The target is the chaperone modulatory protein CbpM from Gammaproteobacteria: MNDKYATYLSFSELCQQTGVAENTVVEIIEQGIVNPVGASPGEWLFSPEMLILTKKAVRLHRDLDVNWPGIALAIELLNEVEQLREQNRYLQRRLNRFVDL

The starting design is a 71-residue minibinder: MSERERKLIGLLEAQIRFRTALADAGLQFIKDLVAGGKDGKKAVEAAKRQKKSSKAGLERIFRRTVDAILA

Predicted complex (target, then binder):
């Protein structure tokens, strides 16, 4: 049963739903911002999360007026900041148990 | 409070400070990247080098802090 990818989009469906040109989506993939399943463009499948990330990348590129390598770095940095903040929330809860005794 | 508990608190505080500093550096790198603007291929490469160097510096401070706590 091949329902694992039931919610995934093809390359053409992604472009249609985002309104993004195919060459722009290829650039986003080449920069490592989005990594679809599949070996070639005809086989690419994009998860719902990849659709959201593609839209985010396009919005950032438009709003920040920064080239695609810069957008890739900014997204990477934002992800790292969020992970660090989440880890800190966990560590802070552990610390509070000791201090509140 | 036991010595073991005191060391654990110190380690937790060091971890929080380290991750806070990394997060602050990340936000500053994003701010600098945006301010460097439109023709930013050199700015992106410089930011990548600076990020790597800043992370390494913060890691060294963190390691020294941990070593001092565990000494």

The site is a long, mostly helical stretch of CbpM. It begins around a loop containing Asp65, Val66 and Asn67, then follows a hydrophobic stripe through Leu73, Leu77, Val81, Leu84, Leu91, Leu95 and Phe98, with polar residues such as Glu80, Gln87 and Asn88 alongside. The binder's first helix lies along this stripe, while its second covers the region from Pro69 to Glu80 of the target.

All structures and effects on binding are a prediction model's presumably reasonable estimates, not measurements. Each design is made from, and compared with, the best so far, called the reference. Binder residues mentioned here are numbered 62 or lower, and target residues 64 or higher.

## Design 1

Gly26→Lys + Lys41→His makes the modelled interaction stronger. Gly26 hardly reaches the target, whereas lysine lays its long side chain against Leu77, Val81 and Leu84 and forms a salt bridge with Glu80. His41 makes no steady contact, so Lys26 is the likelier contributor, though neither change is tested alone. Both enter the reference.

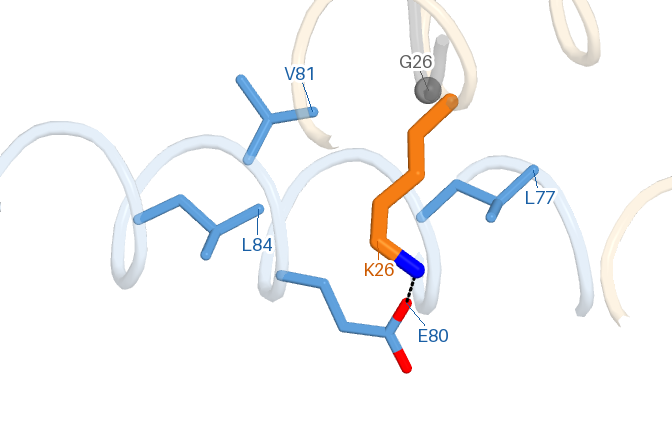
Gly26→Lys, with the old residue gray, the new orange, and target Leu77, Glu80, Val81 and Leu84 blue. Dashes in these pictures mark polar contacts in a single prediction; some don't hold up in repeat predictions, and the text doesn't count them.

## Design 2

With Ile30→Val + Leu33→Tyr, predicted affinity is much lower. In the reference, Ile30 rests on target Ala74, Leu77 and Leu78, and Leu33 on Val66, Gly70 and Leu73. The variant cannot be placed reliably, so lost packing from valine and crowding from tyrosine are only possible explanations.

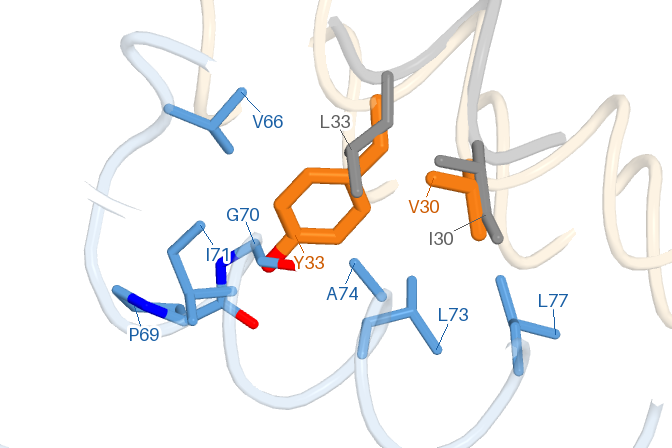
Ile30→Val + Leu33→Tyr overlaid on the reference pose, with target Val66, Gly70, Leu73, Ala74 and Leu77.

## Design 3

Leu33→Pro + Val44→Ala is predicted to diminish binding sharply. It replaces side chains that cover target Val66, Pro69, Gly70 and Leu73, and no dependable complex emerges. Proline may distort the first helix, while alanine offers Pro69 less surface.

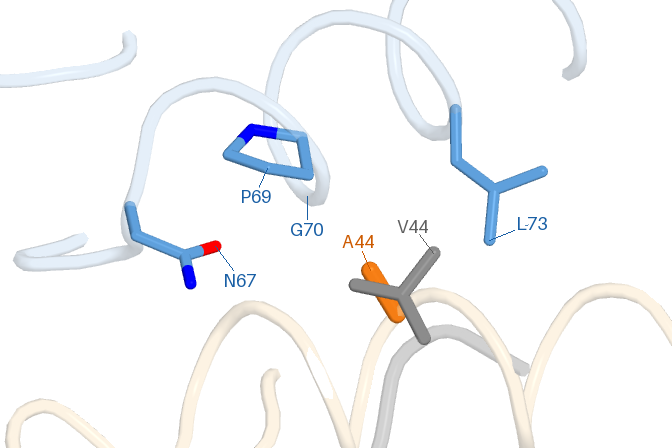
Val44→Ala beside target Asn67, Pro69, Gly70 and Leu73.

## Design 4

Ile16→Trp scores far below the reference. Ile16 fits against target Leu91 and Gln92, and its backbone hydrogen-bonds to Asn88. With tryptophan the binding mode becomes uncertain, suggesting that the large ring does not fit where the helices approach closely.

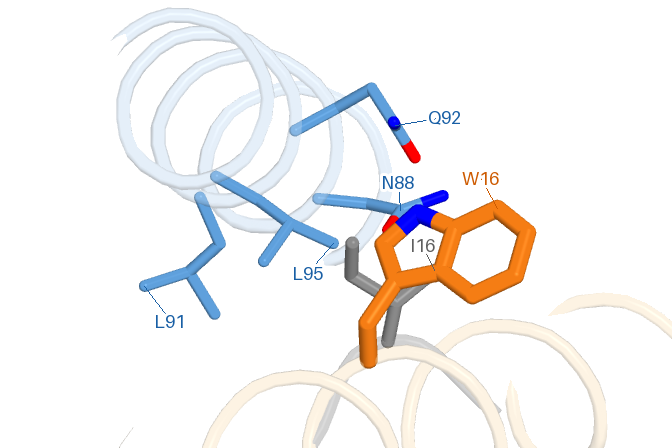
Ile16→Trp among target Asn88, Leu91, Gln92 and Leu95.

## Design 5

Lys26→Ile + Val34→Ile leaves predicted affinity about the same. Position 26 loses target Leu84 and the Glu80 salt bridge, and position 34 keeps Leu64 but loses Val66. The binder shifts, bringing its Phe29 and Phe62 onto Leu77 and pairing Lys55 with Glu76, which may compensate. Neither change is kept.

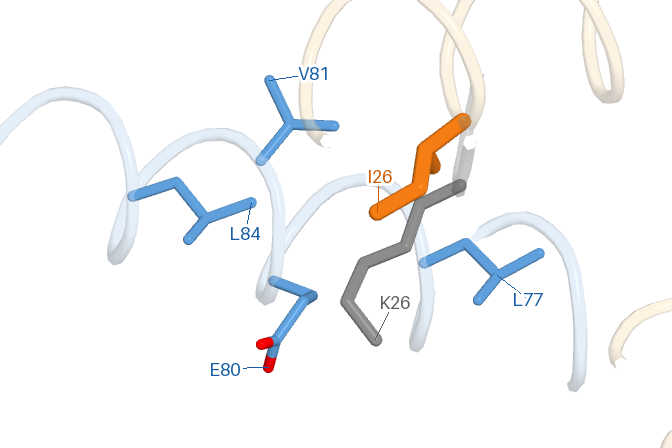
Lys26→Ile against target Leu77, Glu80, Val81 and Leu84.

## Design 6

Ala23→Leu + Leu27→Lys is expected to give a much weaker binder. Both original residues contact target Val81; now Leu23 meets Leu84 and Arg85, and Lys27 only grazes Val81. Binder Ile16 and Arg19 also lose contacts with Asn88. Extra bulk at 23 may push the helices apart, and a charge at 27 may suit the hydrophobic stripe poorly.

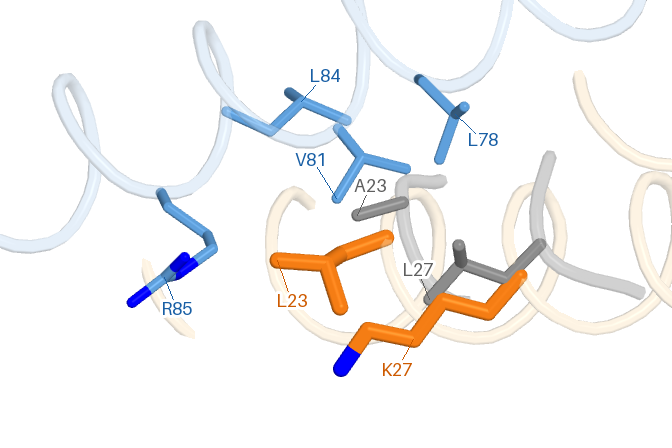
Ala23→Leu + Leu27→Lys near target Leu78, Val81, Leu84 and Arg85.

## Design 7

Leu8→Glu is predicted to boost binding. Glutamate preserves leucine's contact with target Phe98 and adds a salt bridge to Arg94, while binder Glu5 also settles against Phe98. An acid plausibly suits this spot, where a positive charge borders the stripe. This becomes the reference.

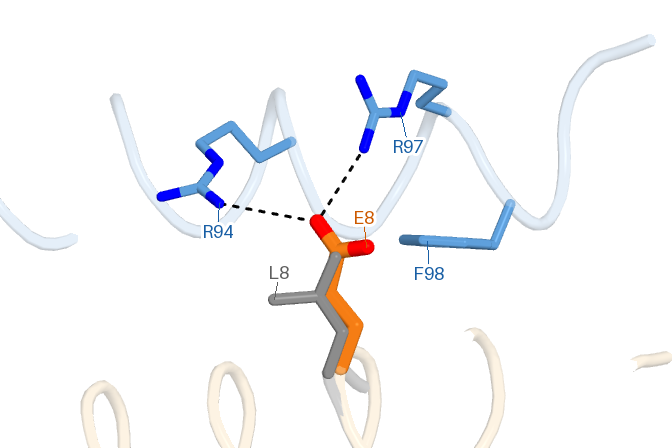
Leu8→Glu with target Arg94, Arg97 and Phe98.

## Design 8

Arg19→Asn scores level with the reference. The shorter side chain gives up packing against target Gln87 and Leu91, but keeps the Gln87 hydrogen bond and adds one to Asn88. The exchange appears even, and Arg19 stays.

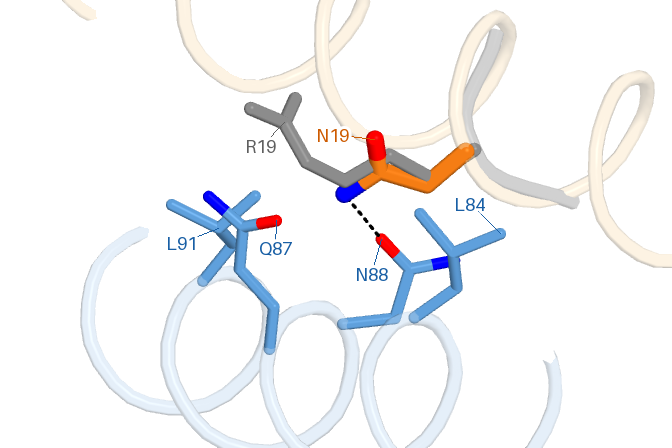
Arg19→Asn facing target Leu84, Gln87, Asn88 and Leu91.

## Design 9

The modelled interaction gets weaker with Glu8→Trp + Ile30→Leu. Trp8 holds neither the salt bridge to target Arg94 nor the contact with Phe98. Leu30, branched differently from isoleucine, retains Ala74 and Leu78 but loses Leu77. Either loss could account for the decline.

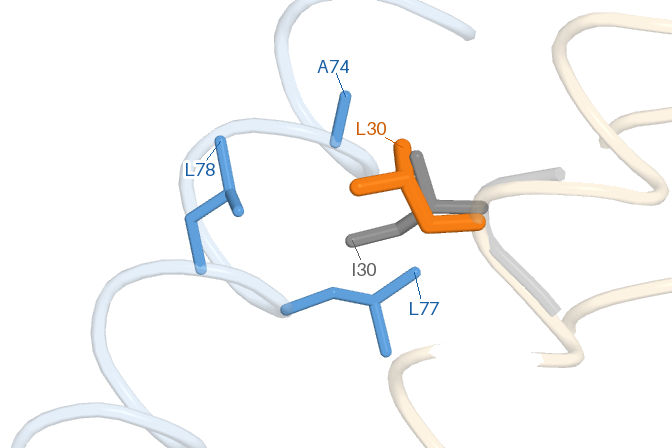
Ile30→Leu against target Ala74, Leu77 and Leu78.

## Design 10

Phe29→Thr gives higher predicted affinity. The phenyl ring only brushes target Leu77, whereas threonine packs against it, and binder Ile16 regains a contact with Gln92. The smaller side chain may let the helix seat more snugly. Thr29 is carried forward.

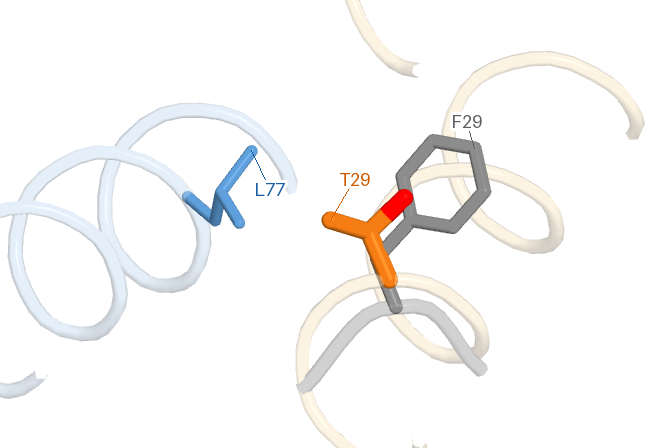
Phe29→Thr beside target Leu77.

## Design 11

Gly37→Arg + His41→Asp scores above the reference and replaces it. The old residues merely skim the target's loop. Arg37 now lies along Asp65 and Val66, forms a salt bridge with Asp65 and hydrogen-bonds to the Leu64 backbone, while Asp41 hydrogen-bonds to Asn67. Supplying partners for these polar groups probably explains the pair's gain.

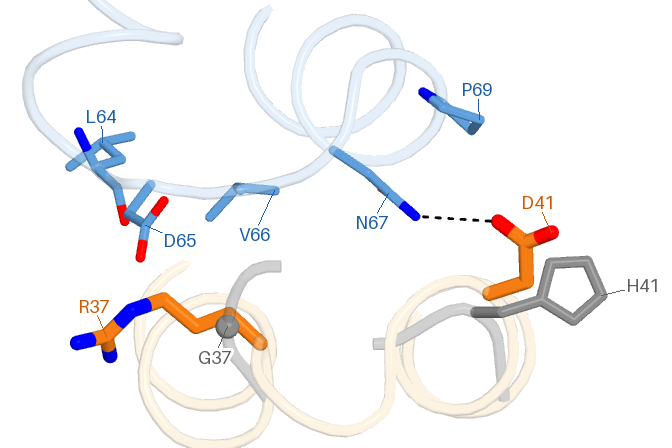
Gly37→Arg + His41→Asp at target Leu64, Asp65, Val66, Asn67 and Pro69.

## Design 12

Gln15→Met + Val34→Ile has little effect on predicted binding and is not adopted. Position 15 still meets target Leu91, and position 34 still meets Leu64, so the more hydrophobic side chains find no new partners. Binder Arg37 loses its salt bridge to Asp65 without an evident net cost.

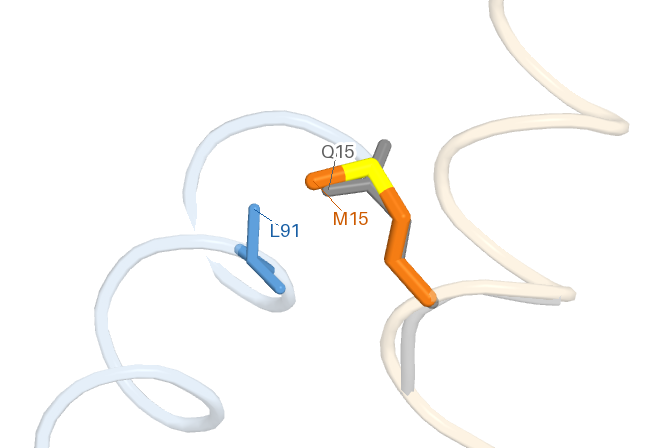
Gln15→Met next to target Leu91.

## Design 13

For Ala23→Pro + Ile30→Asn, the modelled interaction is far weaker. Ala23 normally sits against target Val81 and Leu84, and Ile30 against Leu77 and Leu78. The variant has no trustworthy placement. A mid-helix proline and a polar amide facing leucines could each be responsible.

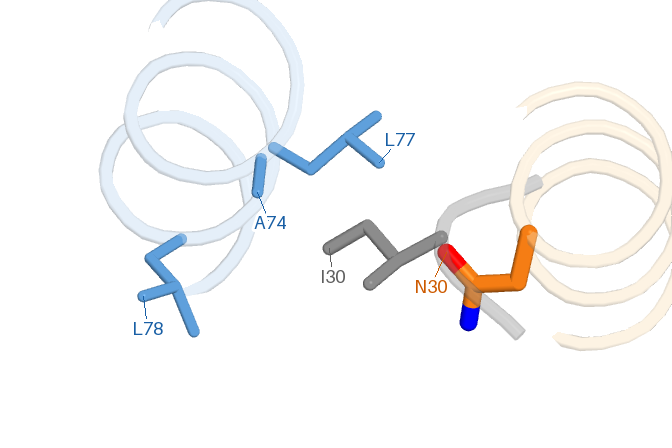
Ile30→Asn near target Ala74, Leu77 and Leu78.

## Design 14

Leu12→Ile + Lys48→Asp is expected to bind about as well as the reference, which stands. Position 12 trades target Phe98 for Leu91 while keeping Arg94 and Leu95, so it remains on the stripe. The short Asp48 largely withdraws from Leu73, suggesting that this contact is dispensable.

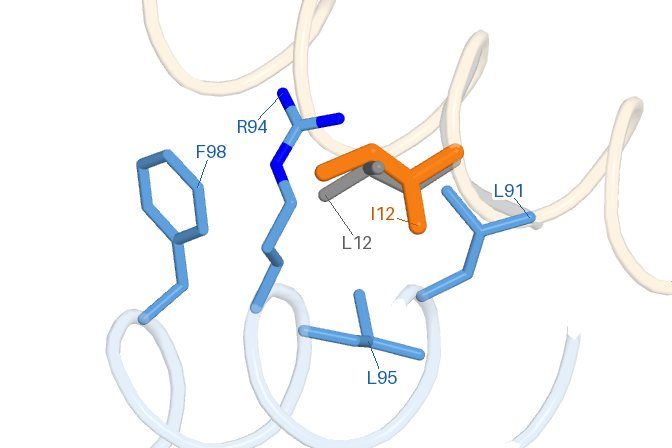
Leu12→Ile among target Leu91, Arg94, Leu95 and Phe98.

## Design 15

After Lys51→Asn, predicted affinity is essentially unchanged. Asparagine keeps the contact with target Leu77 but loses the salt bridges to Glu76 and Glu80. These may contribute little because water competes for the charges. The reference keeps Lys51.

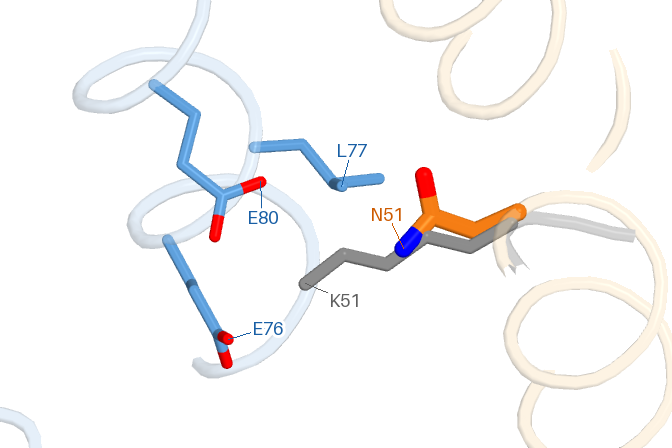
Lys51→Asn with target Glu76, Leu77 and Glu80.

## Design 16

Leu33→Phe lowers predicted affinity. Both side chains contact target Val66 and Gly70, so the contacts alone do not explain the result. A rigid ring may fit there less well than leucine, consistent with the tyrosine-containing Design 2.

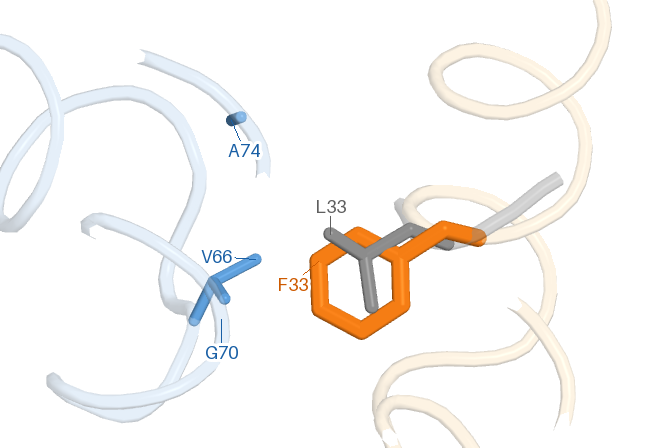
Leu33→Phe near target Val66, Gly70 and Ala74.

## Design 17

Arg19→Asn, now made in the current reference, again scores about even and is set aside. A hydrogen bond to target Asn88 once more replaces packing against Gln87 and Leu91. This time binder Ile16 also loses touch with Gln92.

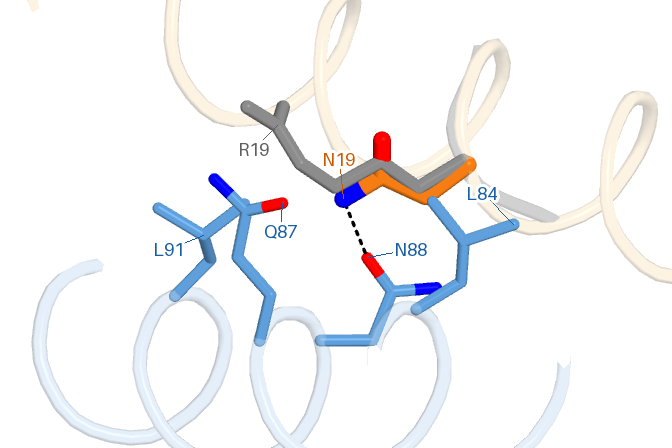
Arg19→Asn beside target Leu84, Gln87, Asn88 and Leu91.

## Design 18

With Arg19→Tyr + Thr20→Met, the modelled interaction holds steady. Tyrosine covers the same target residues as arginine without the Gln87 hydrogen bond, and methionine gives up threonine's bond to Asn88. Packing may matter more here than these bonds do. Neither change is retained.

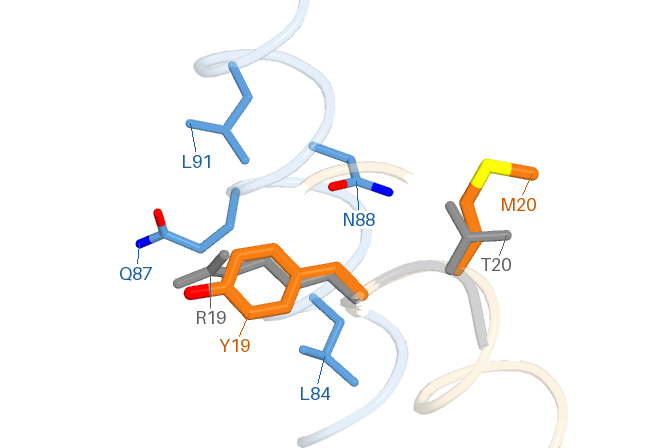
Arg19→Tyr + Thr20→Met facing target Leu84, Gln87, Asn88 and Leu91.

## Design 19

Asp41→Phe makes no appreciable difference to predicted binding, and Asp41 stays. The hydrogen bond to target Asn67 gives way to a glancing contact. This tolerance suggests that Arg37 supplies most of the gain in Design 11.

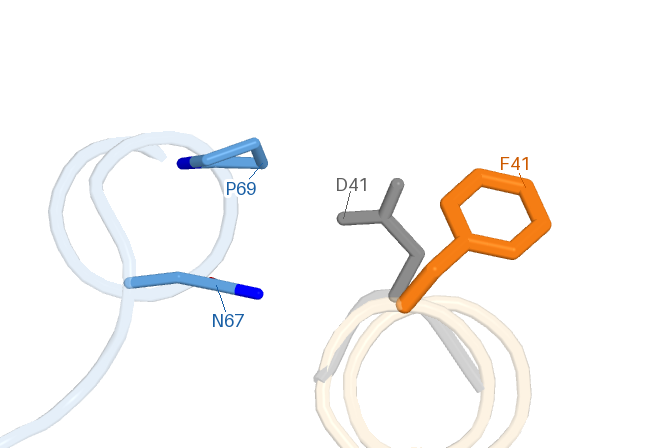
Asp41→Phe near target Asn67 and Pro69.

## What the predictions favor

The best design overall is Design 11: MSERERKEIGLLEAQIRFRTALADAKLQTIKDLVAGRKDGDKAVEAAKRQKKSSKAGLERIFRRTVDAILA

It carries Leu8→Glu + Gly26→Lys + Phe29→Thr + Gly37→Arg + Lys41→Asp. Its interface is modelled with confidence, and its predicted affinity is much higher than that of the start.

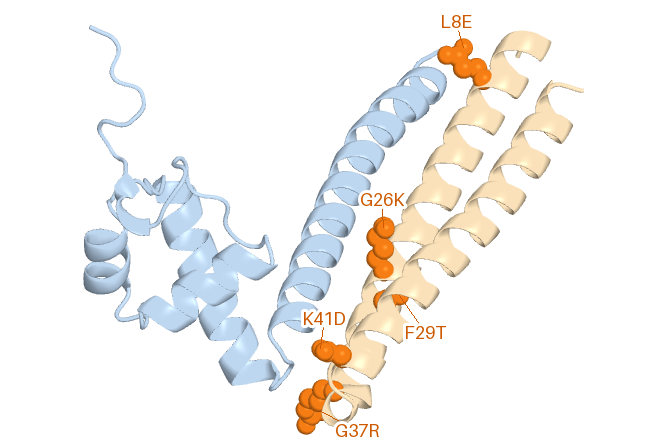
The final complex, with the target pale blue, the binder pale orange and side chains that differ from the start as orange spheres.

The predictions favor an unbroken helix that presents compact aliphatic side chains to CbpM's hydrophobic stripe. The evidence is most direct for binder Ile16 and Leu33. Ala23, Leu27 and Ile30 also appear worth keeping, although they are changed only in pairs. At 29, threonine is preferred to phenylalanine.

Beside the stripe, the favored designs have side chains that both pack and complement a target charge: Lys26 near Glu80, Arg37 near Asp65, and Glu8 on Phe98 near Arg94. The salt bridges themselves are not always needed, and that of Glu8 is absent from the final model. Binder positions 19, 41 and 51 accept quite different residues, while 12 and 34 tolerate isoleucine in the pairs tried.

The changes to avoid, by these predictions, are bulky aromatics at 16 and 33 and, less certainly, tryptophan at 8, proline within the first helix, extra bulk at 23, and polar or charged residues at 27 and 30.